Mutating a minibinder against Rhodopseudomonas palustris AhpD

The target is the alkyl hydroperoxide reductase AhpD from Rhodopseudomonas palustris.

Target sequence: MTIEVLKERIPDFAKDVRLNLSSMASDETLGEQTKYGLLVATAIATRNVEVIAAIEAEAAGKLSPAALGAAKSAAAIMAMNNVYYRFVHLASNKDYATMPARLRMNVIANPGVDKADFELWSLAVSAINGCGMCIDSHEKVLLQAGVSTAAIQTAVRFAAIMQSVAVSIEAGAASLAVAAE

Starting binder: RKSIEEELELIFRAAFEDMEEFLREDLEELEEEGEGDNIEAVLEVVRDAFNTFLPQLRYKLSDAFYRRRREQ

Predicted starting complex, target first:
């Protein structure tokens, strides 16, 4: 399954999403590893198995095993940190901010790929999961590494598109299931 | 309300406490595996603990900065 097959799964009520997915698929403004790691990480963050399968198939042959693993790790570790640090940020009791977290996150310091790529993928996943503090943390590292705001904006645009694709497919499937009953 | 100096001290201590606990856990596991005399395995444990300490500290500092910006 590839992006072209995924486009066929998007119902007509989400035509804008289908068009945005086409634009993302043809966008060459990011490097190959950067783009396809970003697609894999954000697809996983949607939690939609159909989207994940299609994107991994599209990324096949474009990512080394190390880069594929790092993209999966970014999604996994941000799932943890986006929950925990959003909690710390949102809780009125600020004691939590100064308590030991007891969470391991070795991969953030040693991702096995270009660190800027891992940080960009982590920022995009953090955008999907809605952790503003996490976004700011990753953005600071990215800007210091010389990554442009245009590239960061593109990564977030891809995350937004990926999430909308997953929602559109699921909304279409739910309507068909109810109608068949 | 804590001063910025007090908050920074607590943040550093919290991240360091995690590093110490992870070191203890991993060194105890190395001993249970019969690898307690393996210097390279020990150094790997130390490296992993430090590699967690740095991003933990970064996240805590980012949270403190984010909160104080909103308070202005």
């Amino acid at each position: 399954m590839t992006i072209e097959v995924l486009k066929e799964r998007i119902p007509d009520f989400a035509k804008d999403v289908r068009l945005n997915l086409s634009s993302m698929a043809s966008d060459e403004t990011l490097g190959e590893q950067t783009k396809y790691g970003l697609l894999v990480a954000t697809a996983i963050a949607t939690r939609n198995v159909e989207v994940i399968a299609a994107i991994e198939a599209e990324a096949a042959g474009k990512l080394s095993p190390a880069a594929l693993g790092a993209a999966k790790s970014a999604a996994a570790i941000m799932a943890m940190n986006n929950v925990y640090y959003r909690f710390v940020h949102l809780a009125s009791n600020k004691d939590y901010a100064t308590m030991p977290a007891r969470l391991r996150m070795n991969v953030i310091a040693n991702p096995g790929v270009d660190k800027a790529d891992f940080e960009l993928w982590s920022l995009a996943v953090s955008a999907i999961n809605g952790c503003g503090m996490c976004i700011d943390s990753h953005e600071k590292v990215l800007l210091q590494a010389g990554v442009s705001t245009a590239a960061i904006q593109t990564a977030v645009r891809f995350a937004a598109i990926m999430q909308s694709v997953a929602v559109s497919i699921e909304a279409g499937a739910a309507s068909l299931a109810v109608a068949a009953e | 309300r804590k001063s910025i100096e007090e908050e920074l001290e607590l943040i550093f201590r919290a991240a360091f406490e995690d590093m110490e606990e992870f070191l203890r856990e991993d060194l105890e596991e190395l001993e249970e595996e019969g690898e307690g005399d393996n210097i390279e395995a020990v150094l790997e444990v130390v490296r992993d603990a430090f590699n967690t300490f740095l991003p933990q500290l970064r996240y805590k500092l980012s949270d403190a900065f984010y909160r104080r910006r909103r308070e202005q």

All structures and binding effects described here are computed rather than measured.

With Y59F, in the binder's second helix, predicted affinity rises slightly over the starting design. The tyrosine lies against target N81, Y85, M133, C134 and H138 and hydrogen-bonds to H138. Phenylalanine gives up that bond, keeps only Y85 and C134 from that set, and reaches target M78. This largely nonpolar pocket may not repay the cost of burying a hydroxyl. The variant becomes the reference, the design on which further mutations are made and judged.

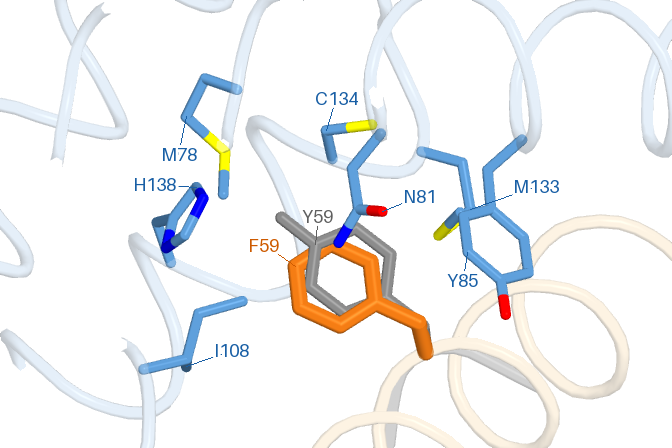
Y59F among target M78, N81, Y85, C134 and H138, with the old side chain gray, the new one orange and target residues blue. These views use one predicted model apiece and draw its polar contacts as dashes; only those that persist from model to model count as bonds in the text.

Predicted binding is reduced by S62F. The serine, on the second helix, hydrogen-bonds to target S137, whereas the ring rests against target D136, S137 and K140 without that bond. Farther off, binder T52 loses its hydrogen bond to the target M105 backbone. A bulky hydrophobic group probably suits this polar patch poorly, and the mutation is dropped.

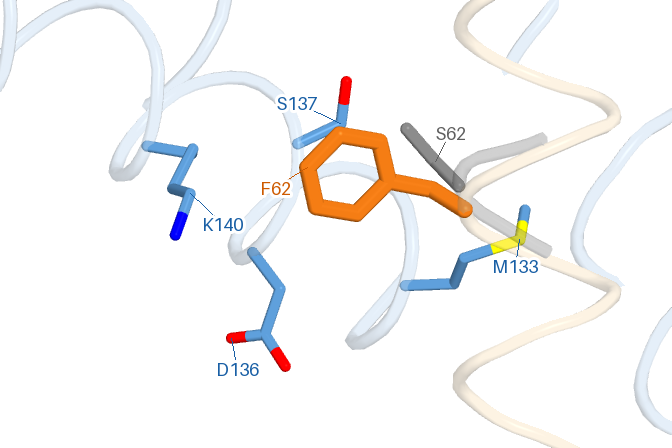
S62F beside target M133, D136, S137 and K140.

E17W, in the first helix, leaves predicted binding essentially unchanged. Glutamate touches target P100, and tryptophan spreads over both P100 and R102 in the same loop. Covering more of the loop brings no evident benefit, so the reference keeps E17.

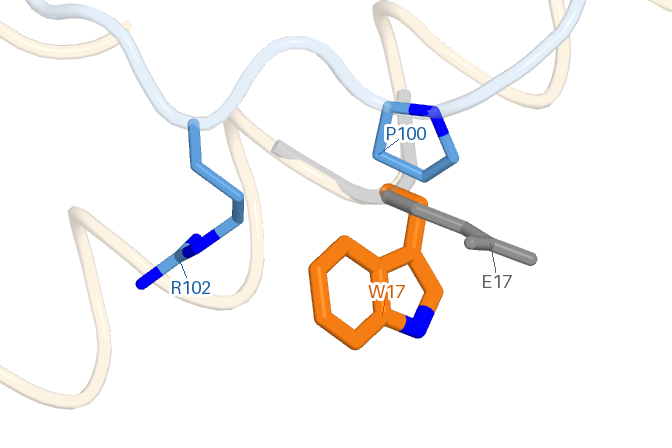
E17W next to target P100 and R102.

For E21D/E40D/Q56E, predicted affinity is about level with the reference. Binder E21 only grazes target R102, while D21 forms a salt bridge with it. Position 40 makes no lasting target contact with either side chain. Binder residue 56 stays against target M105, but its backbone hydrogen-bond partner shifts from target L103 to A101. The new salt bridge may be worth little, or the mutations may offset each other. The variant is set aside.

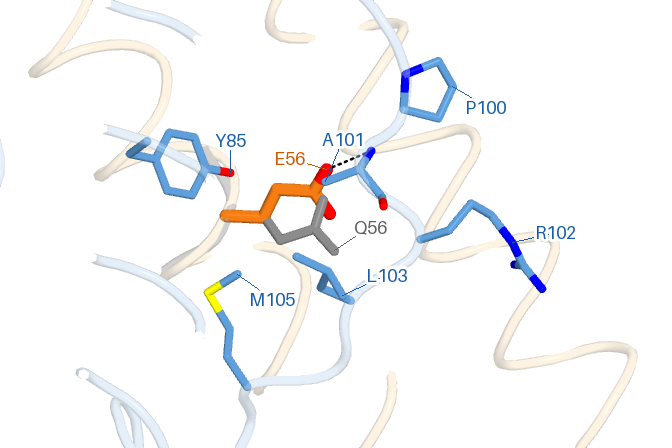
Q56E with target Y85 and loop residues including A101, L103 and M105.

The modelled interaction gets slightly stronger with Q56E/F65E/Y66L, all on the second helix. Binder E56 again switches from the target L103 backbone to A101. F65 has no stable partner on the target, but glutamate there pairs with target K140. Leucine at 66 keeps the tyrosine's contacts with target H89 and M133 and gives up G132 and D136. The new charge pair is a plausible contributor, though no mutation is isolated here. All three enter the reference.

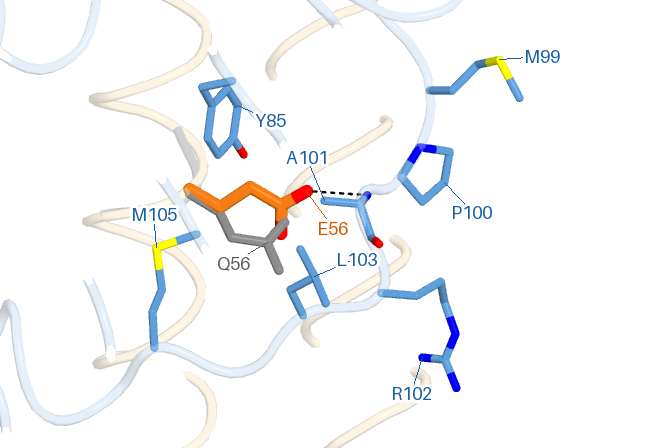
Q56E near target M99, P100, A101, L103 and M105.

D18W is inferior by the score. From the first helix, the aspartate sits against target P100 and R102, hydrogen-bonds to the backbone of A101 and R102, and forms a salt bridge with R102. Tryptophan trades this network for contact with target R102 through R104 and a hydrogen bond to the L103 backbone. Binder F22 also loses its hold on target R102 and L103, suggesting that the large ring takes over surface its neighbor was already using. D18 stays.

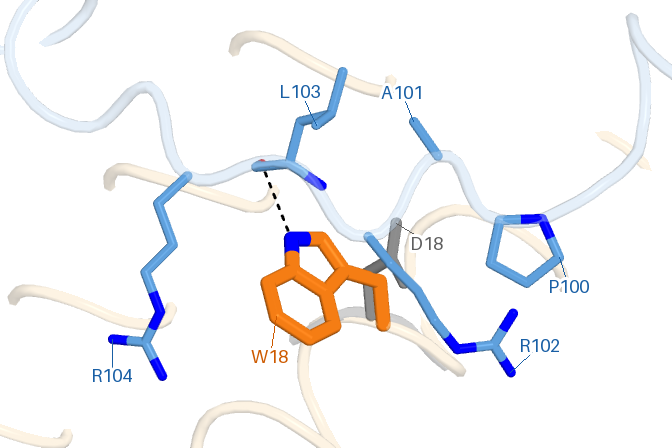
D18W along the target loop from P100 to R104.

Predicted affinity is slightly higher with S62D. Like serine, aspartate touches and hydrogen-bonds to target S137, and it adds a salt bridge to target K140 with no contact changes elsewhere. Taken with S62F, this suggests that the site favors a small polar side chain, preferably one that complements the lysine's charge. D62 is carried forward.

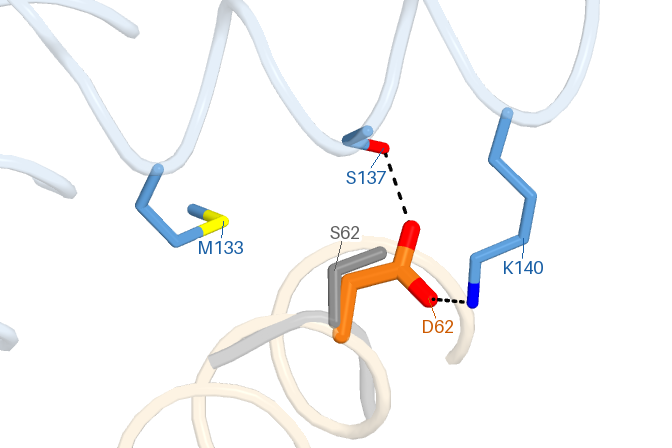
S62D with target M133, S137 and K140.

P55A improves predicted binding. The proline sits within the second helix, against target M105, I108 and A109. Alanine retains M105 and I108, and binder F59 now reaches target I108 too. Those modest changes may not explain the whole gain. Proline lacks the amide hydrogen needed for regular helical hydrogen bonding, so alanine plausibly lets the helix seat more comfortably. This variant becomes the reference.

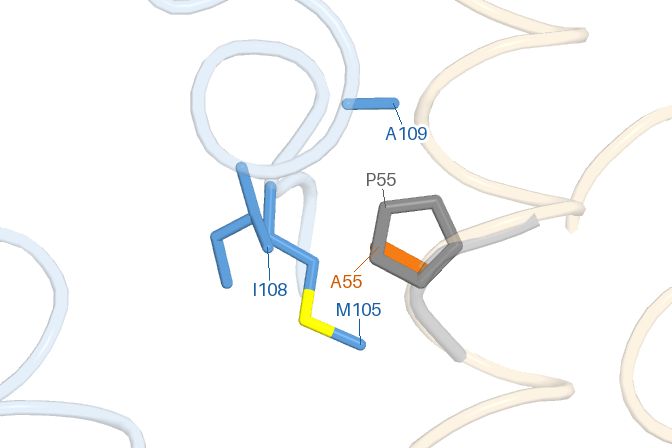
P55A facing target M105, I108 and A109.

With E17Q/K60S/D63E, predicted affinity falls. Binder residue 17 slips almost out of contact with target P100. The lysine at 60 hydrogen-bonds to the target M99 backbone, while the much shorter serine only brushes target Y85 and A97. Glutamate at 63 preserves the aspartate's interactions with target H89 and M133 and adds V88. The salt bridge from binder D18 to target R102 also disappears. A looser grip on the loop could explain the decline, but no single mutation can be blamed, and none is kept.

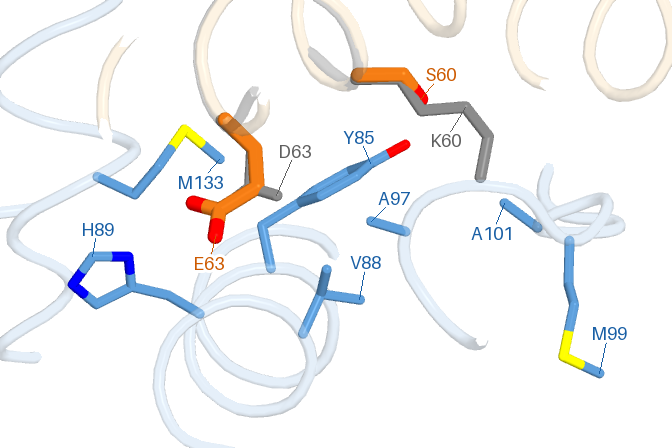
D63E and K60S near target Y85, V88, H89, A97, M99 and M133.

E5R makes no appreciable difference to predicted affinity. Neither side chain engages the target consistently from this spot early in the first helix, which probably explains why a charge reversal is tolerated. Binder R70 gains a salt bridge with target D136, to no apparent effect. The reference stands.

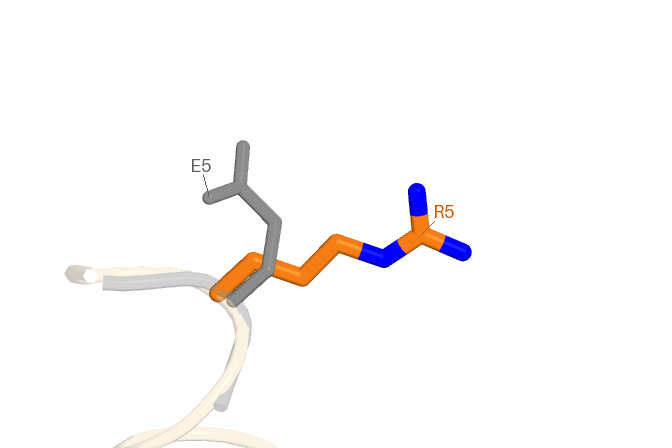
E5R on the binder, with no target residue near enough to show.

Predicted binding is about the same with T52Q. Threonine, on the second helix, leans on target R104 and hydrogen-bonds to the backbone of M105 and N106. Glutamine does all of this and also bonds to the target L103 backbone. Losses elsewhere, including the contact of binder A55 with target I108, may cancel the addition. T52 is retained.

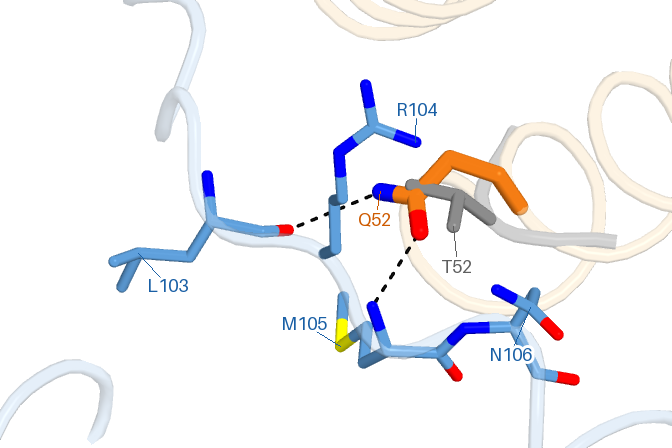
T52Q alongside target L103, R104, M105 and N106.

F22Q/A55S/D63W weakens the modelled interaction. Binder F22 covers target R102, L103 and R104, whereas glutamine reaches only R104. Serine at 55 keeps the alanine's contacts and adds hydrogen bonds to the target backbone at M105 and A109. Tryptophan at 63 lies against target V88, K94, A97 and M133 but forfeits the aspartate's hydrogen bond to H89. Losing that bond and the aromatic cover on the loop may outweigh the gains, although the effects cannot be separated. The variant is discarded.

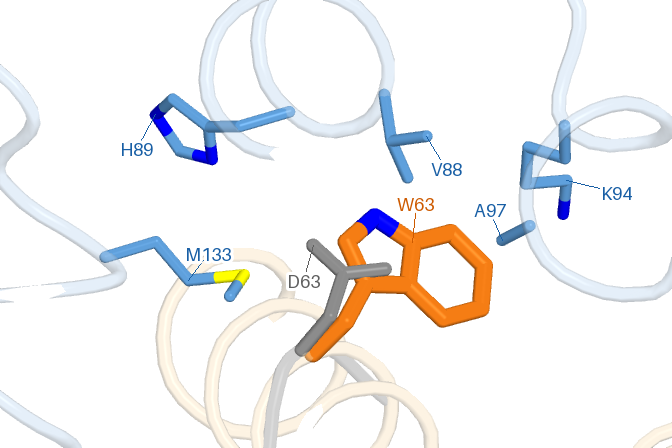
D63W among target V88, H89, K94, A97 and M133.

Predicted affinity is lower for M19A/I39E/T52N. Asparagine at 52 keeps the backbone hydrogen bonds to target M105 and N106 but rests on N106 instead of R104. Binder positions 19 and 39 have no persistent target contact before or after, so the contacts explain little. Replacing those hydrophobic residues could disturb how the binder's own helices fit together, but that is an inference. The reference is left as it is.

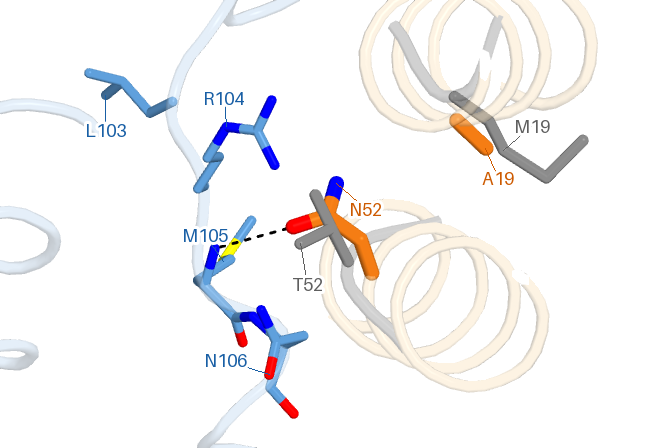
T52N and M19A, shown with target L103 through N106.

Predicted affinity falls sharply with E21W/T52V/R58K. Tryptophan at 21 settles against target R102, which the glutamate hardly reaches. Valine resembles threonine in shape but lacks its hydroxyl, and position 52 loses its hydrogen bonds to the target M105 and N106 backbone. Lysine at 58 still bonds to target S137, but lacks the arginine's salt bridge to E119 and hydrogen bond to H138. Losing polar anchors at both sites probably accounts for the large drop, with each mutation's share unknown. None is adopted.

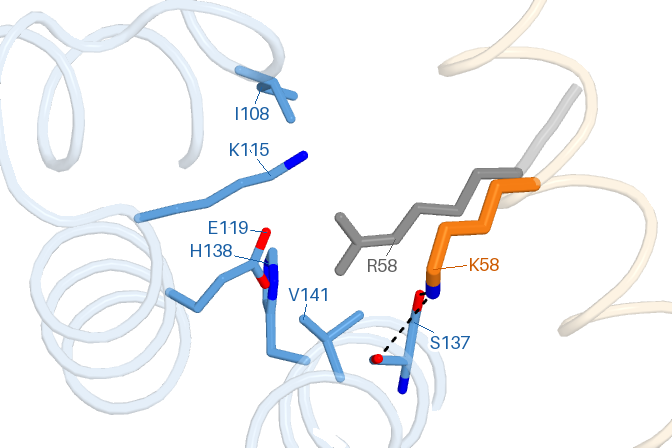
R58K surrounded by target K115, E119, S137, H138 and V141.

The best design overall carries P55A/Q56E/Y59F/S62D/F65E/Y66L. Its predicted affinity is far higher than that of the starting binder, and its interface is modelled with confidence.

Final binder: RKSIEEELELIFRAAFEDMEEFLREDLEELEEEGEGDNIEAVLEVVRDAFNTFLAELRFKLDDAELRRRREQ

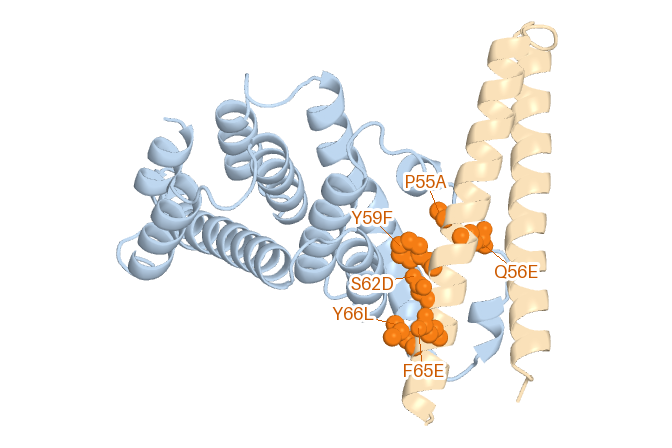
The final complex, with the target pale blue, the binder pale orange and side chains that differ from the start as orange spheres.

The predictions favor a binder that holds the target loop from M99 to N106 through its exposed backbone and its arginines. Binder D18, T52, E56 and K60 supply the backbone hydrogen bonds, D18, E25 and D26 pair with target R102 or R104, and F22 lays a ring across the loop. Position 52 appears to need a hydrogen-bonding side chain, with glutamine serving about as well as threonine.

Against the target's helices, the predictions favor a small, helix-friendly alanine at binder position 55, phenylalanine over tyrosine at 59, and aspartate at 62 facing target K140. Binder E65 meets the same lysine, though it was only tested in combination. Likewise on evidence from combined mutations, it seems best to keep binder R58 for target E119 and H138, and binder D63 for target H89.

The things to avoid are large aromatics at binder positions 18 and 62, proline at 55, and combinations that strip the polar anchors, the ring at 22 or the hydrophobic residues at 19 and 39. Added bulk does not raise predicted affinity in these variants, which mostly gain from modest side chains that match the local charge and shape.